# Fitting an antibody to the helices of an arsenate reductase

How does an antibody grip a surface where charged and greasy side chains sit side by side? Covering a hydrophobic patch is usually favorable, but covering the charge beside it strips away water that something must replace. That is the problem on this largely helical face of arsenate reductase from Bacteroidota, and our binder is an antibody Fv.

Target: MITLLHNPACSKSSCAMDYSLQFPGLAIQTRWYVQDPLSKTELQELVQKLQLPAREIVRITEKDFIAQFGTETLDEETYLDILVQQPQFLQRPILIDGNTAFIGRPPELILDYLSAKAQA

Starting design: VH: QVQLLESGGKLVKPGGSLRLSCAASGFTIGQSSMIWIRQAPGKGLEWISYILLVVDETIYADSLMGRFTISRDNAKNSLYLQMNSLRTEDTAVYYCARKYYYDDEDSDDSIVYYHWGQGTLVTVSS VL: DIVMTQSPLSLPVTPGEPASISCRSSQSLLLSNGKNYLEWYLQKPGQSPQLLIYLASNRASGVPDRFSGSGSGTDFTLKISRVEAEDAGVYYCMQTLLVRVTFGGGTKVEIK

In silico complex, binder last:
């Protein structure tokens, strides 16, 4: 089962893709993380799978983020607490496939991963 | 400046083995998907193998029948193609290529395309 | 595998005249994000292929504006508005929708 962390309110062509239509042989589910936010435990597991600092899964260059939190590096726990309360700041899209996870930016990283899985 | 330089192409007898190298400069090879493509003399382009950025997943053209192996060495910033049981139809210029990604975080603009090396000639002949 | 069909196979062109090359794919290269995953390349004699167009219609950096790509889905066109001597070579289309990339058979453009 492949999970895509996605936001339907994302900009037009980069975030609203339905990969199930392109790859019907893959079991793909989308999690609408603004409407169905990740718990702190889920975020901790995500960071572990990504092998990245929590800062890397936060949209730290977004104007509203900077207005609320500034530009200085915060501690790991603070980033996760922000994402629990304001899930719109989660970097997207994110692909999770068992123990594998990565940030799909640009979205062609996701396309290539799914294409490889469909052709294996 | 980004460069890919293939090497190791030479004359080999049928049934032989050969390892091609692709040295990368101007980028970190472990941060790109990489691909081998070949072109027989006077012929078109043929995909051979792909190594995916995310998980080092490898995929091969069915026509290779398991005879080739793609790999990379991040410490040497190099991509390899190990070719075994070579046949005369494997005679070609072999190119490596990397998939370039650029993402503008604040817009829908993204750029994705392949950057190609210069090629190395493999000749399989008795 | 996605089959890519190019036409014509050979295209003699007088300098300054327009040229048009067609590429058809066996399945749609258009995803719901609105992007068409097709590239155009020029291979000049003795050289590696060089990118002209990515995502069907975007010119690569340094490519003259006389080159343009159009089309969507399964039908794509590369146009050269006024062919120059340096444009001679073999043109290839390539689908990049699947990681098993596939190429058209090539169109040899000859300047005469």
């Amino acid at each position: 089962m492949i999970t895509l962390l996605h936001n339907p309110a994302c900009s037009k062509s980069s975030c609203a893709m339905d990969y199930s239509l392109q790859f019907p042989g893959l079991a793909i589910q989308t999690r609408w993380y603004v409407q169905d936010p990740l718990s702190k435990t889920e975020l901790q597991e995500l960071v572990q799978k990504l092998q990245l600092p929590a800062r890397e899964i936060v949209r730290i260059t977004e104007k509203d983020f900077i207005a609320q939190f500034g530009t200085e590096t915060l501690d790991e726990e603070t980033y996760l607490d922000i994402l629990v309360q304001q899930p719109q700041f989660l970097q997207r899209p994110i692909l999770i496939d068992g123990n594998t996870a990565f940030i799909g930016r640009p979205p062609e990283l996701i396309l290539d991963y799914l294409s490889a899985k469909a052709q294996a | 400046q980004v460069q890919l330089l293939e090497s190791g192409g030479k004359l080999v007898k049928p049934g032989g083995s050969l390892r091609l190298s692709c040295a990368a400069s101007g980028f970190t090879i472990g941060q790109s998907s990489m691909i081998w493509i070949r072109q027989a003399p006077g012929k078109g382009l043929e995909w051979i193998s792909y190594i995916l950025l995310v998980v080092d997943e490898t995929i091969y053209a069915d026509s290779l029948m398991g005879r080739f192996t793609i790999s990379r060495d991040n410490a040497k910033n190099s991509l390899y193609l190990q070719m075994n049981s070579l046949r005369t139809e494997d005679t070609a210029v072999y190119y490596c290529a990397r998939k370039y990604y650029y993402d503008d975080e604040d817009s829908d603009d993204s750029i994705v395309y392949y950057h190609w090396g210069q090629g190395t000639l493999v000749t399989v002949s008795s | 595998d996605i089959v890519m069909t190019q036409s014509p196979l050979s295209l003699p062109v007088t300098p300054g005249e327009p040229a048009s090359i067609s590429c058809r794919s066996s399945q749609s290269l258009l995803l719901s994000n609105g992007k068409n995953y097709l590239e155009w390349y020029l291979q000049k004699p003795g050289q590696s292929p060089q990118l002209l167009i990515y995502l069907a219609s975007n010119r690569a950096s340094g490519v003259p504006d006389r080159f343009s790509g159009s089309g969507s889905g399964t039908d794509f066109t590369l146009k050269i508005s006024r062919v120059e001597a340096e444009d001679a070579g073999v043109y290839y289309c390539m689908q990049t929708l699947l990681v098993r990339v596939t190429f058209g058979g090539g169109t040899k453009v000859e300047i005469k």

All structures and outcomes here come from computation, and no affinity has been measured. Each step is compared with the parent sequence, the best design so far. Numbering runs sequentially along each chain, without a standard antibody scheme. Antibody residues are marked heavy-chain or light-chain, and unmarked residues belong to the target.

## The light chain beside Glu108

Light-chain Tyr37 hydrogen-bonds to the target's Glu108 and rests against both it and Leu111. What does Y37D do?

Prediction: The mutation is expected to hurt. The aspartate finds a hydrogen bond to Tyr19, but gives up the packing and brings a negative charge near Glu108. Light-chain contacts with Gln22 and Gln119 also go. Repulsion and the missing ring probably both contribute.

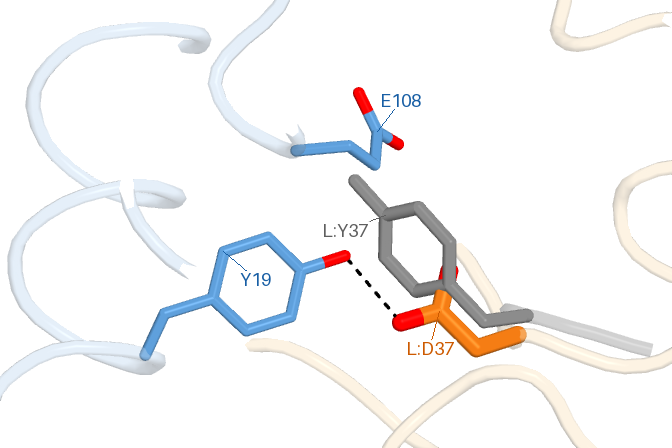
Light-chain Y37D near Tyr19 and Glu108, with the old binder overlaid on the new pose, the old side chain gray, the new one orange and target residues blue. Each close-up shows one of several predicted models, with close polar atoms joined by dashes; some don't hold up in repeat predictions, and the text doesn't count them.

What about light-chain Y37F, which removes only the hydroxyl?

Prediction: The effect is positive, and this becomes the parent sequence. The phenylalanine cannot hydrogen-bond to Glu108, yet still covers Glu108 and Leu111 and now meets Tyr19. Light-chain Asn33 gains a hydrogen bond to Tyr19, and the heavy chain adds contacts with Asp112 and Lys117. The ring's packing seems to matter more than the hydroxyl's bond.

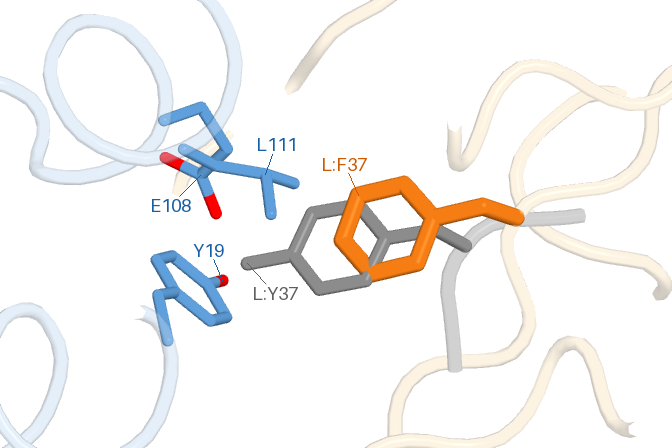
Light-chain Y37F among the target's Tyr19, Glu108 and Leu111.

## Along the C-terminal helix

What happens when heavy-chain L52F/I59Y puts two aromatic rings into CDR-H2?

Prediction: The pair is predicted to be neutral, so the parent sequence stays. Heavy-chain Phe52 reaches Phe102 and Leu109 as well as the leucine's partner, Tyr113. Heavy-chain Tyr59 meets Ala116 and Ala120, as the isoleucine does. Lost packing on Lys117 and lost hydrogen bonds to Gln119 may offset the gain.

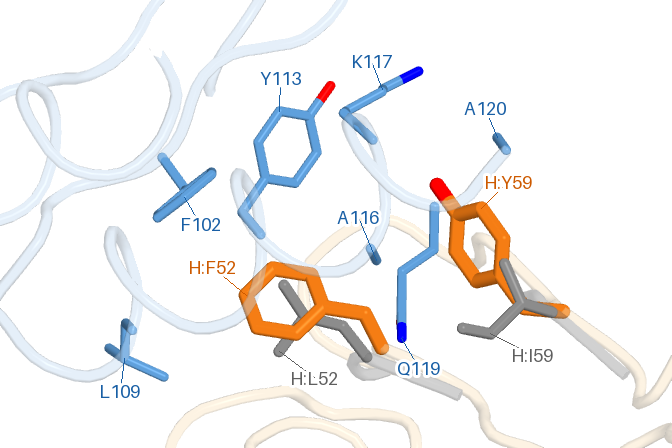
Heavy-chain L52F/I59Y with the target's Phe102, Leu109, Tyr113, Ala116 and Ala120.

How does heavy-chain S107D fare together with light-chain F37Y/V99T?

Prediction: This step is expected to hurt. The pose shifts, and heavy-chain position 107 loses its backbone hydrogen bond to Lys12. The restored light-chain Tyr37 only grazes Glu108. Light-chain Thr99 hydrogen-bonds to Asp112 and Ser115, but lacks the valine's contacts with Ala116 and Gln119. Reversing Y37F is a plausible cost, though the three mutations cannot be separated here.

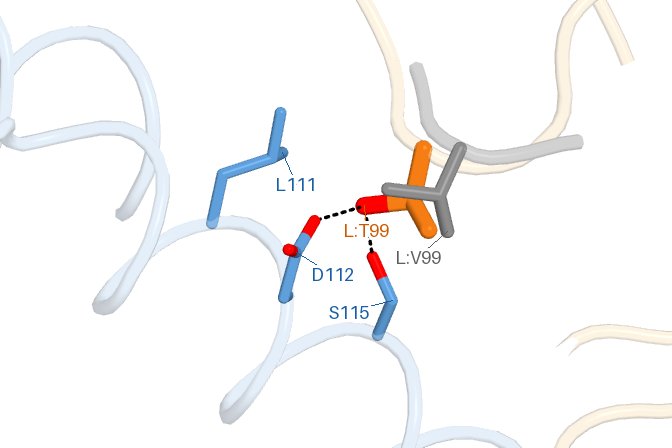
Light-chain V99T beside the target's Leu111, Asp112 and Ser115, with the old binder overlaid on the new pose.

Light-chain Arg100 lies against the target's Gln119. Does R100H change anything?

Prediction: It makes essentially no difference and is set aside. Histidine, like arginine, both packs against Gln119 and hydrogen-bonds to it, although neighboring contacts shuffle. A neutral amide needs no countercharge, which may be why either serves.

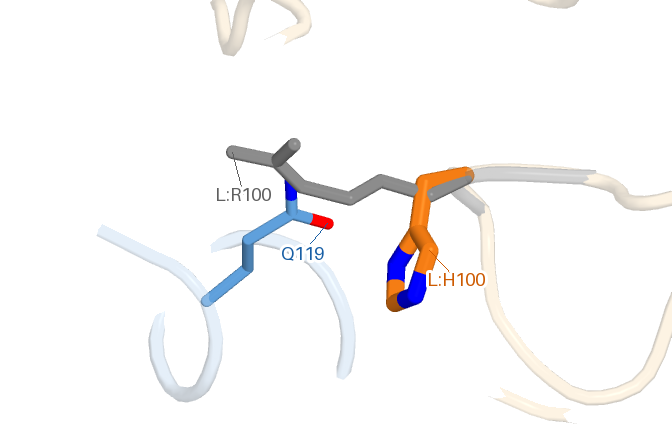
Light-chain R100H next to the target's Gln119.

What follows from heavy-chain K99Y, at the base of CDR-H3?

Prediction: The effect is strongly negative. The lysine lies against Asp112 and forms a salt bridge with it, which tyrosine cannot do. The mutant yields no reliable binding pose, so its contacts cannot be described. Losing the partner for that carboxylate is a likely cause.

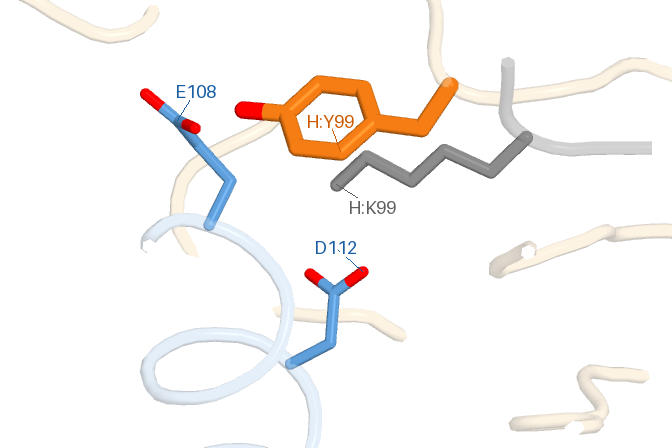
Heavy-chain K99Y with the target's Glu108 and Asp112.

## The flanks of the site

What if heavy-chain E57L and light-chain N33F replace two polar side chains with hydrophobic ones?

Prediction: The pair is expected to help, and both enter the parent sequence. Heavy-chain Leu57 gives up the glutamate's salt bridge to Lys117, but keeps its packing on Tyr113 and Lys117 and adds Ala116. Light-chain Phe33 leaves the asparagine's partner, Tyr19, for Ser11 and Cys15, and light-chain Ser32 joins it on Cys15. Polar bonds at an edge compete with water, so nonpolar contact may be worth more, though neither mutation is tested alone.

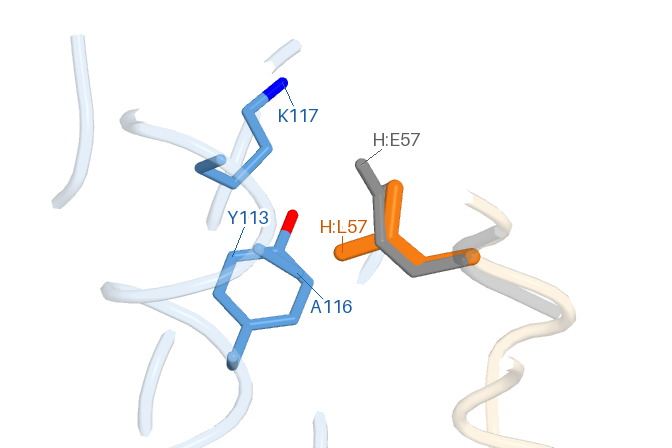
Heavy-chain E57L against the target's Tyr113, Ala116 and Lys117.

Where does heavy-chain Y101M/Y102L with light-chain F33A lead?

Prediction: The combination is predicted to be severely deleterious. Heavy-chain Met101 keeps the tyrosine's packing on Pro106, Glu108 and Leu109, but loses Asp112, hydrogen bond included. Heavy-chain position 102 only brushes Pro106 either way. Light-chain Ala33 has no stable contact, leaving the ring's place on Ser11 and Cys15 empty. The losses at heavy-chain 101 and light-chain 33 are the likelier causes.

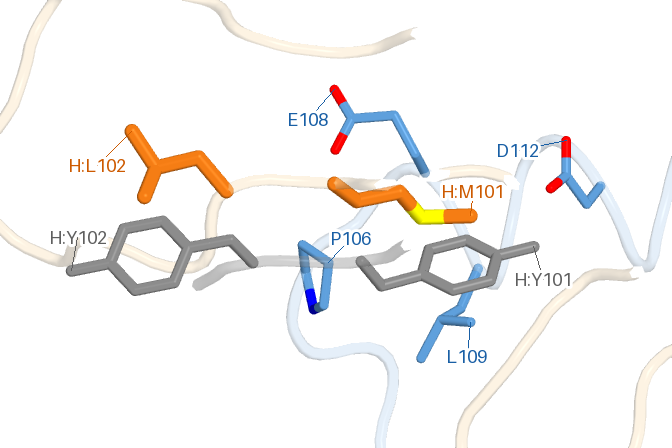
Heavy-chain Y101M/Y102L near the target's Pro106, Glu108, Leu109 and Asp112.

And how does the interface take heavy-chain Y102W with light-chain F37W/L98M?

Prediction: The effect is negative. Heavy-chain Trp102 loses even the faint touch on Pro106, and light-chain Trp37 covers the same Glu108 and Leu111 as phenylalanine. Light-chain Met98 adds Ser115 and Gln119 to the leucine's Phe23. Meanwhile heavy-chain Asp103 loses its salt bridge to Arg105 and sits near the like-charged Glu108, so the cost may lie in a disturbed CDR-H3.

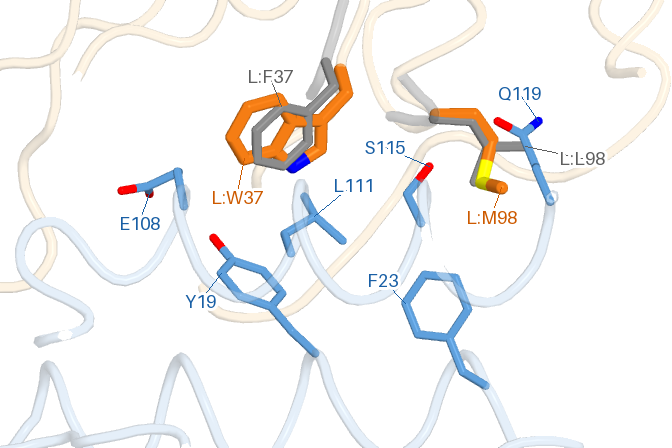
Light-chain F37W/L98M with the target's Phe23, Glu108, Leu111, Ser115 and Gln119.

What comes of combining heavy-chain L52F with light-chain L97K/R100H?

Prediction: This step is predicted to be beneficial, and all three mutations carry forward. Heavy-chain Phe52 again extends from Tyr113 to Phe102 and Leu109, while heavy-chain Val54 regains Phe102 and heavy-chain Ile59 regains Ala120. Light-chain Lys97 trades the leucine's packing on Leu111 for glancing contacts, and light-chain His100 keeps hold of Gln119. Fuller cover of the hydrophobic patch is an attractive explanation, but L52F is never isolated, and its earlier pairing is neutral.

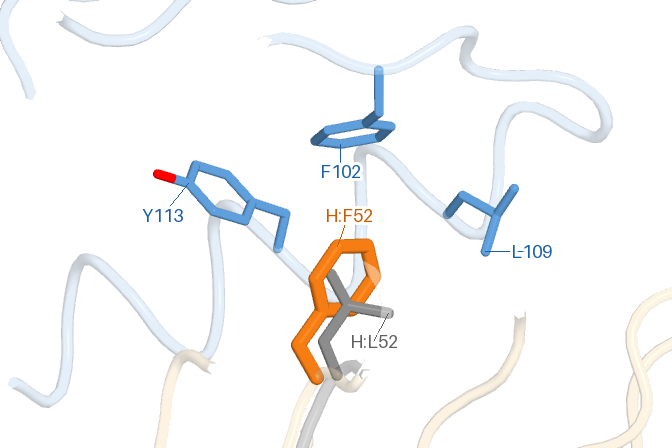
Heavy-chain L52F with the target's Phe102, Leu109 and Tyr113.

## CDR-H3 and its surroundings

Heavy-chain Ser110 touches Pro106 and hydrogen-bonds to Glu108. What does S110D bring?

Prediction: It is expected to hurt. The aspartate keeps Pro106 and gains a salt bridge to Lys12, but replaces the hydrogen bond to Glu108 with a close approach of like charges. That penalty apparently outweighs the new bridge.

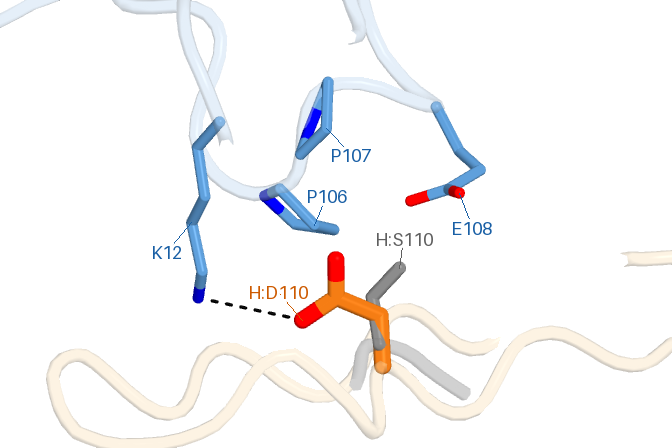
Heavy-chain S110D among the target's Lys12, Pro106, Pro107 and Glu108.

Heavy-chain Val112 also rests on Glu108. How about V112N?

Prediction: The effect is neutral, and the valine stays. Asparagine scarcely reaches Glu108, and heavy-chain Asp103 loses its salt bridge to Arg105. Neither contact appears essential, which cautions against blaming that bridge alone in other steps.

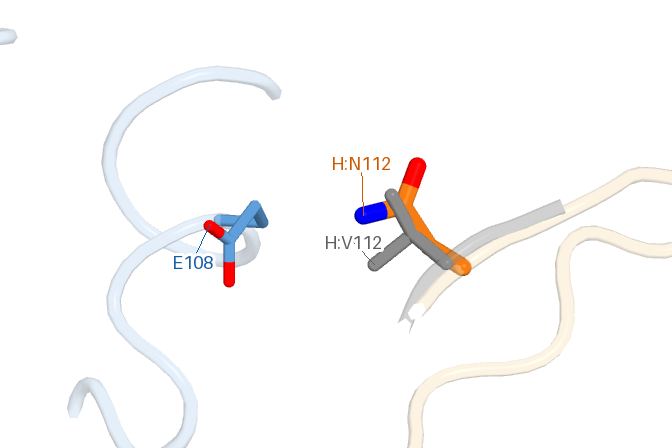
Heavy-chain V112N beside the target's Glu108.

What should we expect from heavy-chain Y50T/Y101I with light-chain L98Y?

Prediction: The set is predicted to be deleterious. Heavy-chain Thr50 loses the tyrosine's contact with Ala116. Heavy-chain Ile101 retains Pro106 and Glu108, but neither Leu109 nor Asp112, and CDR-H3 also loses its bonds to Arg105 and Glu108. Light-chain Tyr98 adds Ser115 to Phe23, seemingly too little to pay for two shortened side chains.

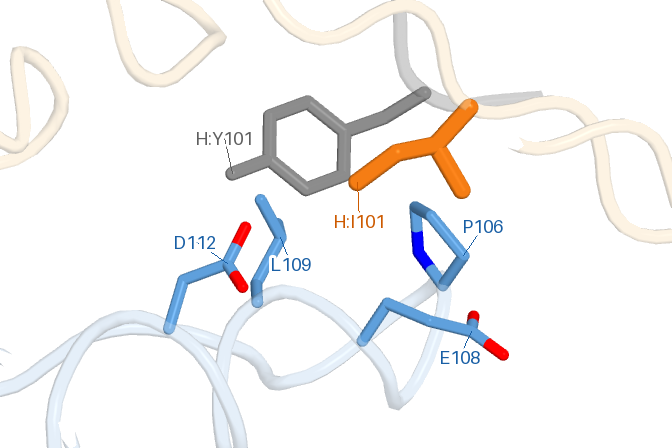
Heavy-chain Y101I with the target's Pro106, Glu108, Leu109 and Asp112.

How does heavy-chain F52M/Y101W with light-chain S32R compare?

Prediction: Here the effect is negative. Heavy-chain Met52 keeps all the phenylalanine's partners. Light-chain Arg32 turns a hydrogen bond with Asp18 into a salt bridge and reaches Ser14. Heavy-chain Trp101, however, holds only Pro106 and Leu109, losing Glu108 and Asp112. Methionine, isoleucine and tryptophan all miss the tyrosine's hydrogen bond to Asp112, which suggests that it matters, though each comes with other mutations.

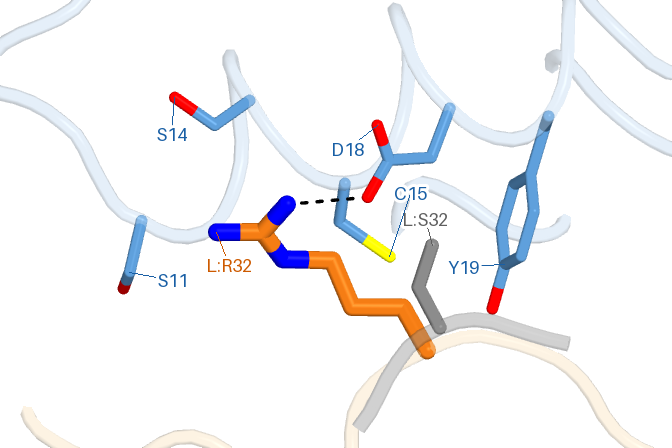
Light-chain S32R near the target's Ser14, Cys15 and Asp18.

What does heavy-chain S107D do on its own?

Prediction: It is expected neither to help nor to hurt, and is not kept. The serine just skims Lys12, and the aspartate hydrogen-bonds to it through the backbone, without a salt bridge. This side chain seems to matter little, which points toward the light-chain mutations as the trouble in the earlier step containing S107D.

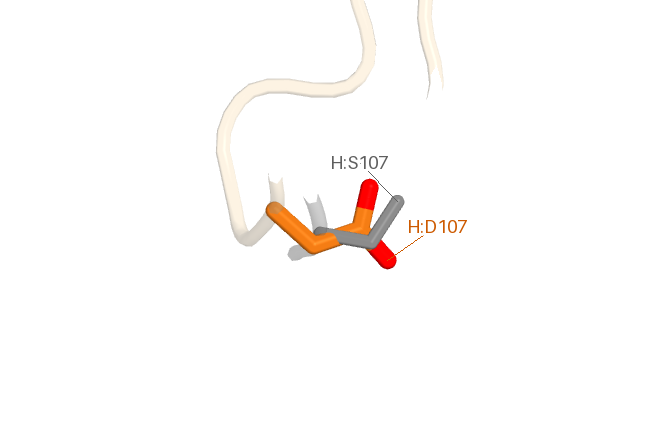
Heavy-chain S107D, with no target residue near enough to be drawn.

What happens with heavy-chain K99E/Y102W/D108F?

Prediction: This step is expected to hurt badly. Heavy-chain Glu99 puts a negative charge beside Asp112, where the lysine makes a salt bridge. Heavy-chain Trp102 again finds no lasting contact, and heavy-chain Phe108 exchanges a hydrogen bond to Ser11 for packing on Pro107. Given the result for K99Y alone, charge reversal is the leading suspect.

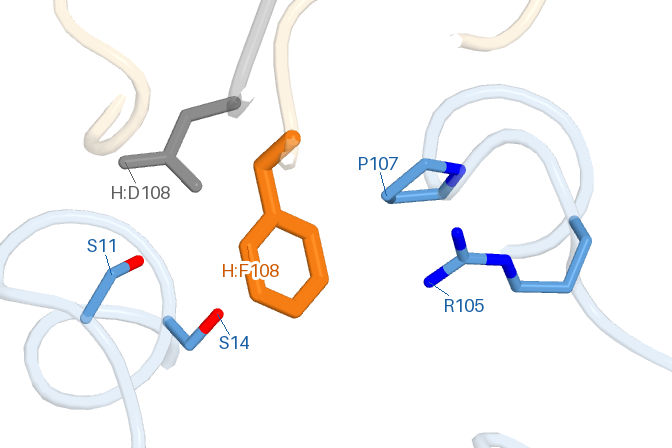
Heavy-chain D108F with the target's Ser11, Ser14, Arg105 and Pro107.

And what is the effect of heavy-chain F52L/S110D?

Prediction: The pair is predicted to be deleterious. Heavy-chain Leu52 keeps Tyr113 but releases Phe102 and Leu109, while heavy-chain Asp110 again bridges to Lys12 and crowds Glu108. Since S110D is unfavorable alone, we cannot tell what F52L costs.

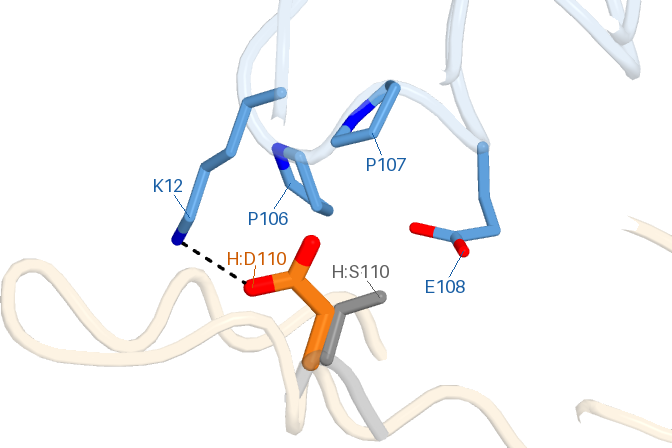
Heavy-chain S110D near the target's Lys12, Pro106, Pro107 and Glu108.

## What this surface asks of a binder

The best design carries heavy-chain L52F/E57L and light-chain N33F/Y37F/L97K/R100H. It is predicted to be far better than the start, with a confidently modelled interface.

Final design: VH: QVQLLESGGKLVKPGGSLRLSCAASGFTIGQSSMIWIRQAPGKGLEWISYIFLVVDLTIYADSLMGRFTISRDNAKNSLYLQMNSLRTEDTAVYYCARKYYYDDEDSDDSIVYYHWGQGTLVTVSS VL: DIVMTQSPLSLPVTPGEPASISCRSSQSLLLSFGKNFLEWYLQKPGQSPQLLIYLASNRASGVPDRFSGSGSGTDFTLKISRVEAEDAGVYYCMQTKLVHVTFGGGTKVEIK

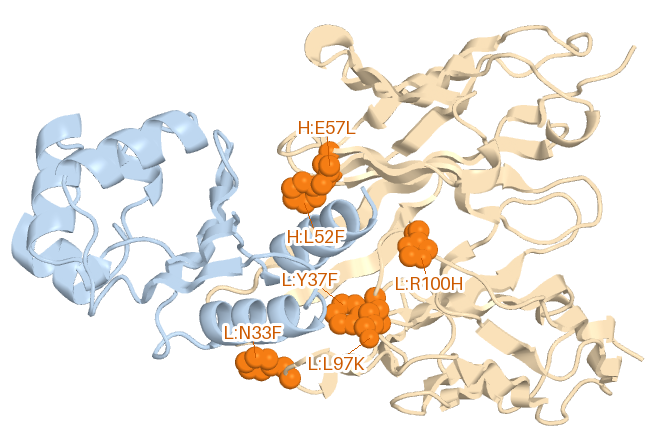
The whole final complex, with the target pale blue, the binder pale orange and side chains that differ from the start as orange spheres.

The predictions favor polar partners for the target's Asp112. The clearest case is the salt bridge from heavy-chain Lys99. Heavy-chain Tyr101 appears to support it, offering a hydrogen bond while its ring lies over Pro106 and Leu109.

Around that center, they favor hydrophobic cover. Phenylalanine at light-chain 37, over Glu108 and Leu111, is the one gain traced to a single mutation. Heavy-chain Phe52 on Phe102, Leu109 and Tyr113, heavy-chain Leu57 along Tyr113, Ala116 and Lys117, and light-chain Phe33 on Ser11 and Cys15 all arrive in favorable combinations. Light-chain 100 and heavy-chain 107 and 112 tolerate the substitutions tried.

The predictions disfavor acidic side chains beside Glu108 or Asp112, even when they gain a bond elsewhere, as well as combinations that remove the tyrosine at heavy-chain 101. Above all, they favor keeping a positive charge against Asp112.